# Mutating a nanobody against the thioesterase THEM4

The target was acyl-coenzyme A thioesterase THEM4 from Selenomonadales.

Target sequence: MCFACGKHNPIGLKLEFHEEQDTYRTTFTAGPEHQGYDGIVHGGIVSTLLDEVMARYLYAKGHNAVTARLDVRFKKPTPIGEPLFITGKITGQRGNMVELNGTIELADGTVTAQAKATVAVLED

Starting nanobody, numbered sequentially like the target: QVQLVESGGGLVQAGGSLRLSCAASGRTSRKYAMGWFRQAPGKERESVAAIPYSGSSTHYADSVKGRFTISRDNSKNTVYLQMNSLKPEDTAVYYCAASSSVIARTESEFDYWGQGTQVTVSS

A model of the two together, with the target as the first chain:
Amino acid sequence: MCFACGKHNPIGLKLEFHEEQDTYRTTFTAGPEHQGYDGIVHGGIVSTLLDEVMARYLYAKGHNAVTARLDVRFKKPTPIGEPLFITGKITGQRGNMVELNGTIELADGTVTAQAKATVAVLED
Amino acid sequence: QVQLVESGGGLVQAGGSLRLSCAASGRTSRKYAMGWFRQAPGKERESVAAIPYSGSSTHYADSVKGRFTISRDNSKNTVYLQMNSLKPEDTAVYYCAASSSVIARTESEFDYWGQGTQVTVSS
């Protein structure tokens, strides 16, 4: 029932991920229910997309993790109604703290948002 | 911490196959990324293959891609290197290595090393 990736969450985003080389990726086309201002994706949804692609990357590598810090830069309005391409990349690690970068791009390559995250790997 | 012991090396003719194993013991509750490295006489030790804890998204040196396969069995704390279509240029001491990093590829990213096993490929 995860909000971002749970298939059974009736209000979920239902994100599906794949790894391509050293990046983790998903796509998402937002509807009116995800907007803040008319035609523009709510900043909270933008932040969720970025956080999830980065945090889920650690899960894909076999690790449980929790986001410790998320710094989002909103560069341009993110439109509803067209496909968004969300990419995460591991940029470094110190101890159990993993650093990542994330981006949201439009089909034409326009970057609408970027993030940096610090994610703590949980030991189990 | 963790101790790594390689096995499966030996002498093989060109075109042949070998399977290397690396058994981990000691503190094996940590989730390690694993790698295989090799060092030929007079050369620097080089990366051969790497695998994250999940076993997905394996990485290979260009010189071995398509011929070598890294895999792991986390229930046995063991990592493998299947080496097919061996060439004399593959002759080296092969080392198993473990890293506490989520992704590790370069030698400096690996914290624990095995003693190595000799692989000799005759023409």
């Amino acid at each position: 029932m995860c909000f971002a990736c749970g298939k059974h969450n009736p209000i979920g985003l239902k994100l599906e991920f794949h790894e391509e080389q050293d990046t983790y990726r998903t796509t998402f086309t937002a509807g009116p229910e995800h907007q803040g201002y008319d035609g523009i994706v709510h900043g909270g949804i933008v932040s969720t997309l970025l956080d999830e692609v980065m945090a889920r990357y650690l899960y894909a590598k076999g690790h449980n993790a929790v986001t410790a810090r998320l710094d989002v830069r909103f560069k341009k309005p993110t439109p509803i109604g067209e496909p968004l391409f969300i990419t995460g990349k591991i940029t470094g690690q110190r101890g159990n703290m993993v650093e990542l970068n994330g981006t949201i791009e439009l089909a034409d390559g326009t970057v609408t948002a970027q993030a940096k995250a610090t994610v703590a790997v949980l030991e189990d | 911490q963790v101790q790594l012991v390689e096995s499966g090396g030996g002498l093989v003719q060109a075109g042949g196959s070998l399977r290397l194993s690396c058994a981990a013991s000691g503190r094996t509750s940590r989730k390690y990324a694993m790698g295989w490295f090799r060092q030929a006489p007079g050369k620097e030790r080089e990366s051969v293959a790497a695998i994250p804890y999940s076993g997905s998204s394996t990485h290979y040196a260009d010189s071995v891609k398509g011929r070598f396969t890294i895999s792991r069995d986390n229930s046995k704390n063991t990592v493998y290197l299947q080496m097919n279509s061996l060439k004399p240029e593959d002759t080296a001491v092969y080392y198993c290595a473990a890293s506490s990093s989520v992704i590790a590829r370069t030698e400096s990213e690996f914290d624990y090393w095995g003693q190595g096993t000799q692989v000799t490929v005759s023409s």

Every structure and binding outcome here was predicted by computation rather than measured.

1. The first mutant carried S54E in CDR2, and predicted affinity fell. The binder's S54 had hydrogen-bonded to the backbone of target A60. Glutamate kept the contacts with target K61 but lost that bond, and it brought a negative charge close to target E19. Nearby, the binder's P52 and S56 also lost contacts. These costs probably outweighed gains elsewhere, including a salt bridge from binder R30 to target E123. The starting design remained the incumbent, the best so far and the parent of the next mutant.

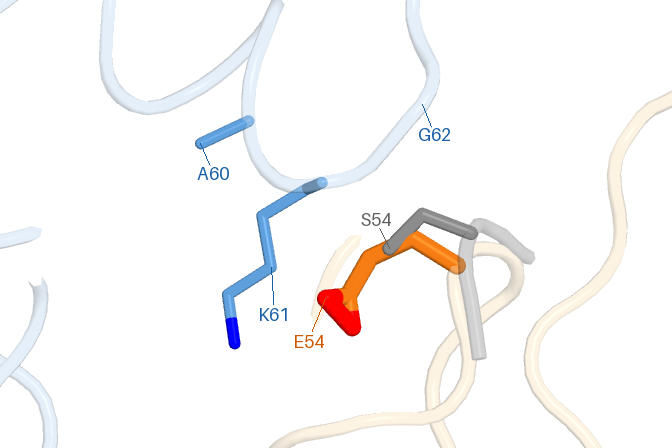
S54E beside target A60, K61 and G62, with the old side chain in gray, the new one in orange and target residues in blue. Here and below, any dashes link polar atoms that lie close in one sampled model; only those that persist from model to model count as bonds in the text.

2. With Y53S+S100R, predicted affinity decreased sharply. The binder's Y53 had rested against target G62, while S100 in CDR3 had only grazed target Q93. The mutant could not be placed reliably on the target, so its contacts were unknown. Losing the aromatic ring, adding a long charged side chain, or both could have been responsible. Neither mutation was kept.

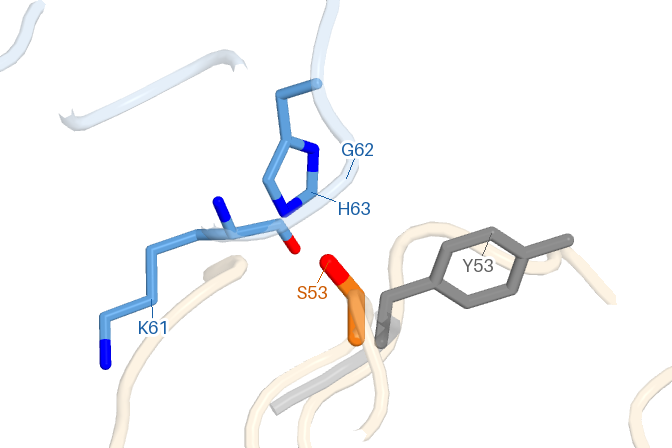
Y53S near target K61, G62 and H63, with the mutant superimposed on the incumbent's pose.

3. V102S, in CDR3, had a strongly negative predicted effect. Valine had nestled against target L58, K61 and H63 while its backbone hydrogen-bonded to target Q93. No dependable complex emerged with serine, which was probably too small and polar to replace the valine's nonpolar packing. The incumbent was unchanged.

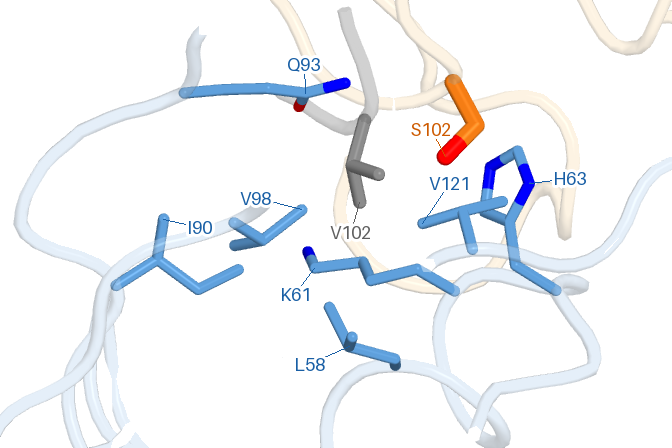
V102S overlaid on the incumbent's pose, among target residues including L58, K61, H63 and Q93.

4. The Y53L mutant was expected to be a much weaker binder and was discarded. Its position on the target was uncertain. Tyrosine had lain against target G62, and because glycine has no side chain, it leaves backbone accessible to a flat ring. Branched leucine may have fitted that surface poorly, suggesting that hydrophobicity alone was not enough.

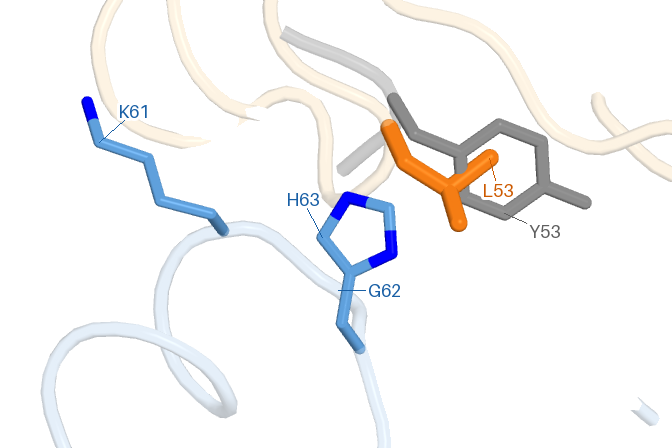
Y53L alongside target K61, G62 and H63.

5. Predicted affinity rose with S100T+S101N. Both CDR3 serines had made only glancing contact with target Q93. In the mutant, the backbone of T100 hydrogen-bonded to that glutamine, and N101 lay against it. Threonine's branching may have steadied the loop while asparagine offered more reach, although their contributions were not separated. This mutant became the incumbent.

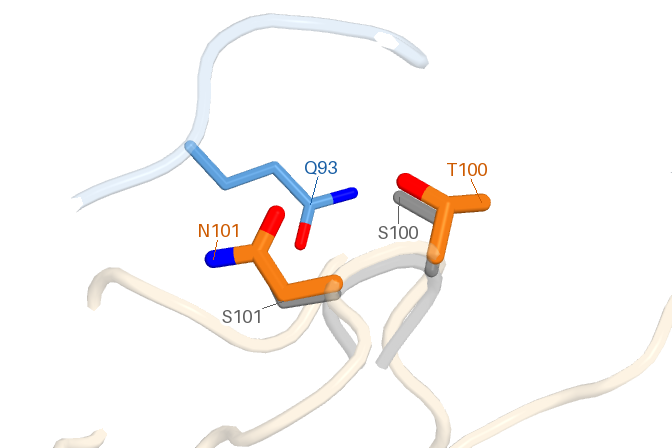
S100T+S101N next to target Q93.

6. V102T made predicted affinity fall steeply and was not kept. Valine had contacted target L58, K61 and H63, whereas the threonine mutant had no trustworthy binding mode. The comparison was instructive because threonine has nearly the shape of valine, with a hydroxyl in place of a methyl group. Together with V102S, it suggested that this site needed nonpolar character, even when size was preserved.

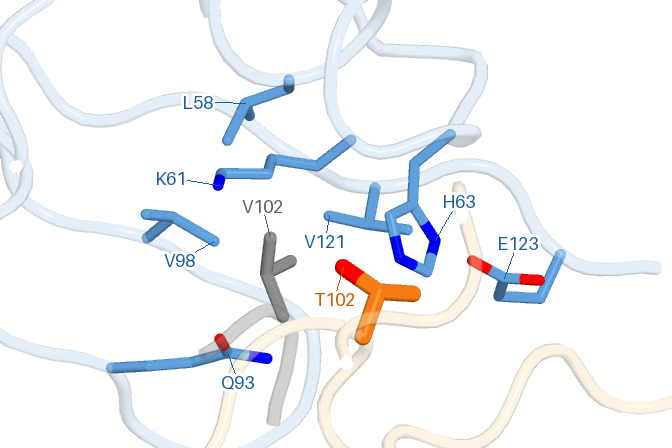
V102T superimposed on the incumbent's pose, with target residues including L58, K61, H63 and V98.

7. For S54P+N101L, the predicted effect was strongly negative, and the incumbent stood. The binder's S54 had hydrogen-bonded to the backbones of target A60 and K61, and its N101 had leaned on target Q93. The mutant's contacts could not be established. Proline has neither a hydroxyl nor a backbone NH and restricts loop geometry, which made it a plausible cause, but this pair alone could not show that.

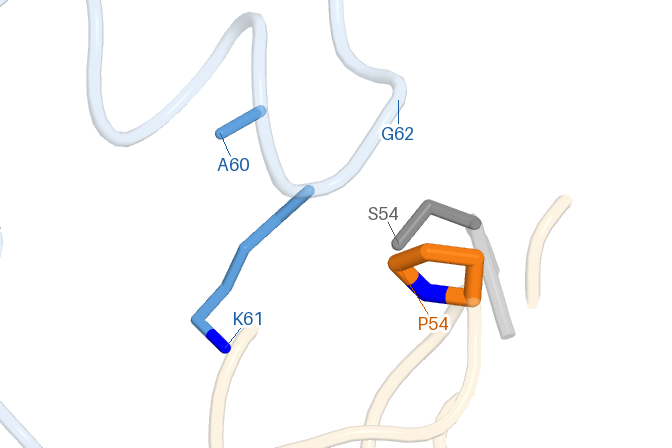
S54P beside target A60, K61 and G62.

8. N101L alone left predicted affinity about the same. Leucine sat against target Q93 much as asparagine had, so that contact apparently did not require an amide side chain on the binder. The result also pointed to S54P as the main liability in the previous mutant. With no clear gain, the incumbent retained N101.

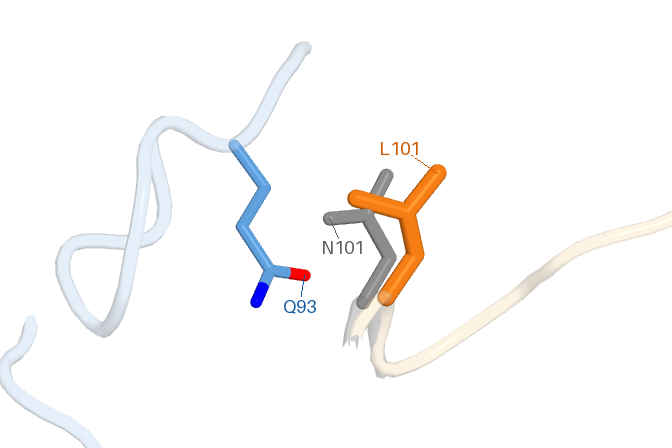
N101L next to target Q93.

9. R27K+P52G decreased predicted affinity. Neither arginine nor lysine at binder position 27 touched the target consistently. The binder's P52 had pressed against target K61, a contact that glycine lost, and the hydrogen bond from binder S54 to target A60 disappeared too. Exchanging rigid proline for flexible glycine may have loosened CDR2, though a contribution from R27K could not be excluded. Both mutations were dropped.

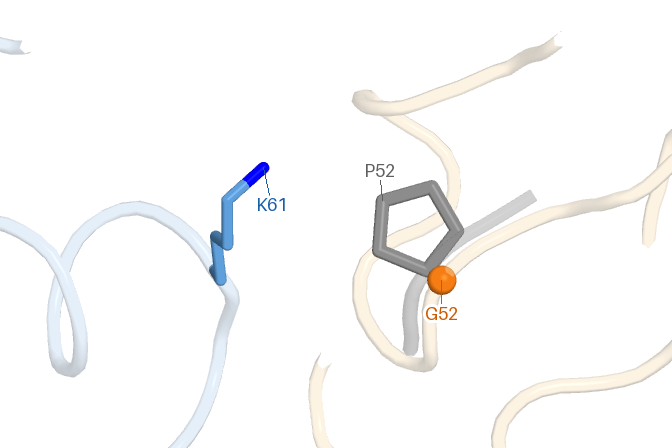
P52G beside target K61.

10. The S56W+N101L mutant was expected to be a far weaker binder and was set aside. The incumbent's S56 lay at the fringe of target E19, A60 and K61, and the mutant gave no credible arrangement to compare with it. Since N101L alone had been about neutral, tryptophan was the likelier cause, perhaps because its bulky rings could not fit so close to the target helix.

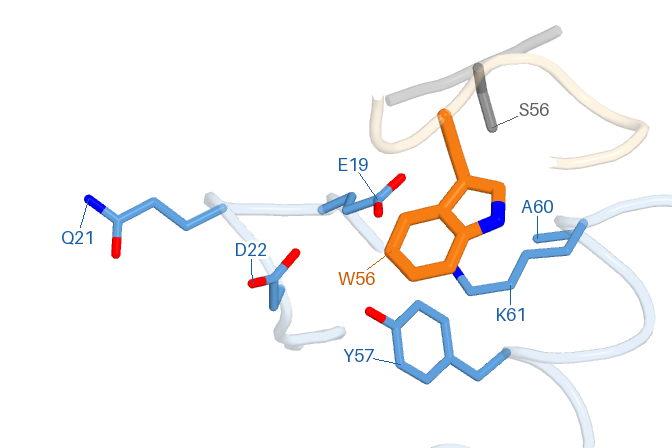
S56W among target E19, Q21, D22, Y57, A60 and K61.

11. With K31Y in CDR1, predicted affinity fell sharply. Lysine had donated a hydrogen bond to the backbone of target G62, while the tyrosine mutant could not be positioned with confidence. A stiff, neutral ring may have been unable to follow the flexible lysine to that backbone, and it offered no charge to complement the target's acidic C-terminal residues. The incumbent kept its lysine.

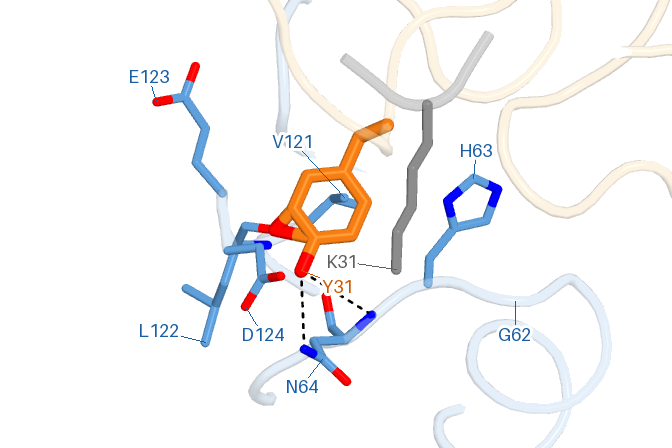
K31Y with target residues including G62, H63, E123 and D124.

12. K31N+Y53Q had a large negative predicted effect and was not carried forward. Both original binder residues had engaged target G62, lysine by hydrogen bonding and tyrosine by packing. How the mutant might sit was unresolved. The amides gave up reach and charge at one position and aromatic surface at the other, and either loss could have mattered.

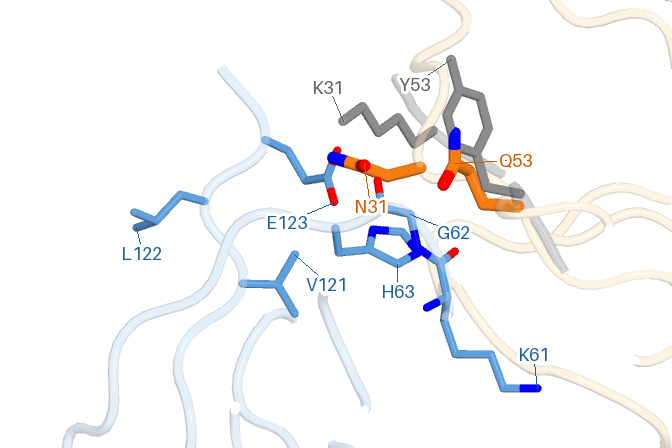
K31N+Y53Q overlaid on the incumbent's pose, near target residues including K61, G62, H63 and E123.

13. Predicted affinity increased with K31R. Arginine preserved the hydrogen bond to the backbone of target G62 and formed a salt bridge with target D124. Lysine had made that bridge in the starting design but lacked it in the incumbent. Arginine's longer reach and broad guanidinium group probably made it easier to serve both partners at once. K31R joined S100T+S101N in the new incumbent.

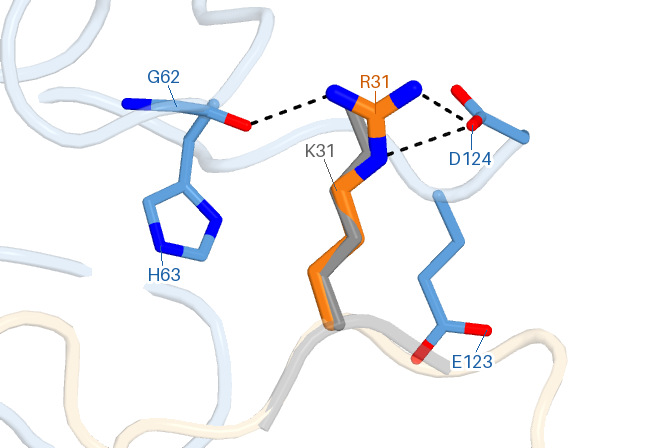
K31R beside target G62, H63, E123 and D124.

14. The A33Y+R105K mutant was expected to be a stronger binder, and it became the incumbent. Direct contacts did not explain this: neither new side chain engaged the target steadily, and the salt bridge from binder R105 to target D22 was lost, as was the bond from binder T100 to target Q93. However, binder H59 now touched and hydrogen-bonded to target D22, and the backbones of binder Y53 and target K61 became hydrogen-bonded. The benefit may have come from an indirect adjustment of the interface, which could not be credited to either mutation alone.

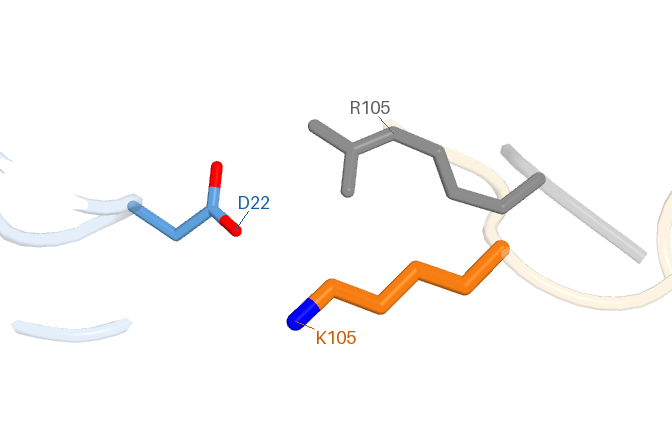
R105K shown with target D22.

15. For P52S+N101P, the predicted effect was negative. Serine maintained contact with target K61, but proline at binder position 101 only skimmed target Q93. The binder's H59 let go of target D22, and its V102 traded target L58 for V98. A new hydrogen bond from binder S57 to target K61 apparently did not compensate. Removing a proline from CDR2 and adding one to CDR3 could each have reshaped a loop, and neither mutation was kept.

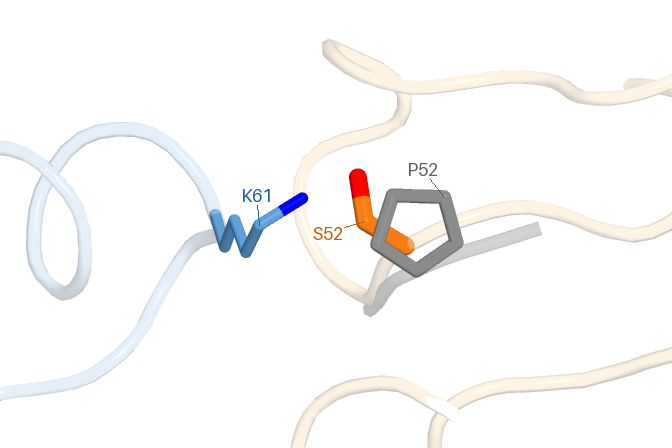
P52S beside target K61.

The best design overall was mutant 14, which carried K31R+A33Y+S100T+S101N+R105K. It was expected to be a much stronger binder than the starting nanobody, although confidence in its modelled interface was moderate.

Final sequence: QVQLVESGGGLVQAGGSLRLSCAASGRTSRRYYMGWFRQAPGKERESVAAIPYSGSSTHYADSVKGRFTISRDNSKNTVYLQMNSLKPEDTAVYYCAASTNVIAKTESEFDYWGQGTQVTVSS

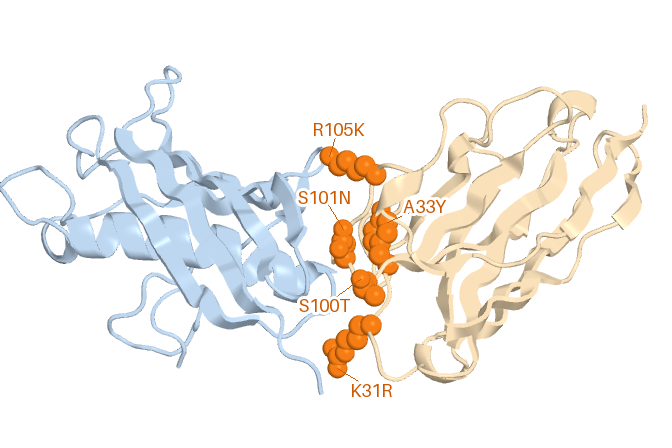
The whole final complex, with the target in pale blue, the binder in pale orange and side chains that differ from the start as orange spheres.

Taken together, the predictions favored a binder that surrounded target residues A60 to H63, where a helix gives way to a loop. In CDR3, this meant nonpolar side chains: V102 against target L58, K61 and H63, and I103, which was never varied, against target K61 and I90. Either asparagine or leucine at binder position 101 could cover target Q93. In CDR2, the favored arrangement had P52 against target K61, aromatic Y53 over target G62, and small serines at 54 and 56 bonding to the backbone of target A60. The binder's unvaried S57 and H59 supplied hydrogen bonds to target E19 and D22, respectively.

In CDR1, the predictions favored a long, positive side chain at position 31, with arginine the best of those tried for reaching target G62 and D124. Binder R27 and R30 also paired with target E123 in the final model. The binder changes they argued against were polar residues at 102, loss of the ring at 53, tyrosine at 31 and negative charge at 54, along with, less directly, proline at 54, bulk at 56 and replacement of P52.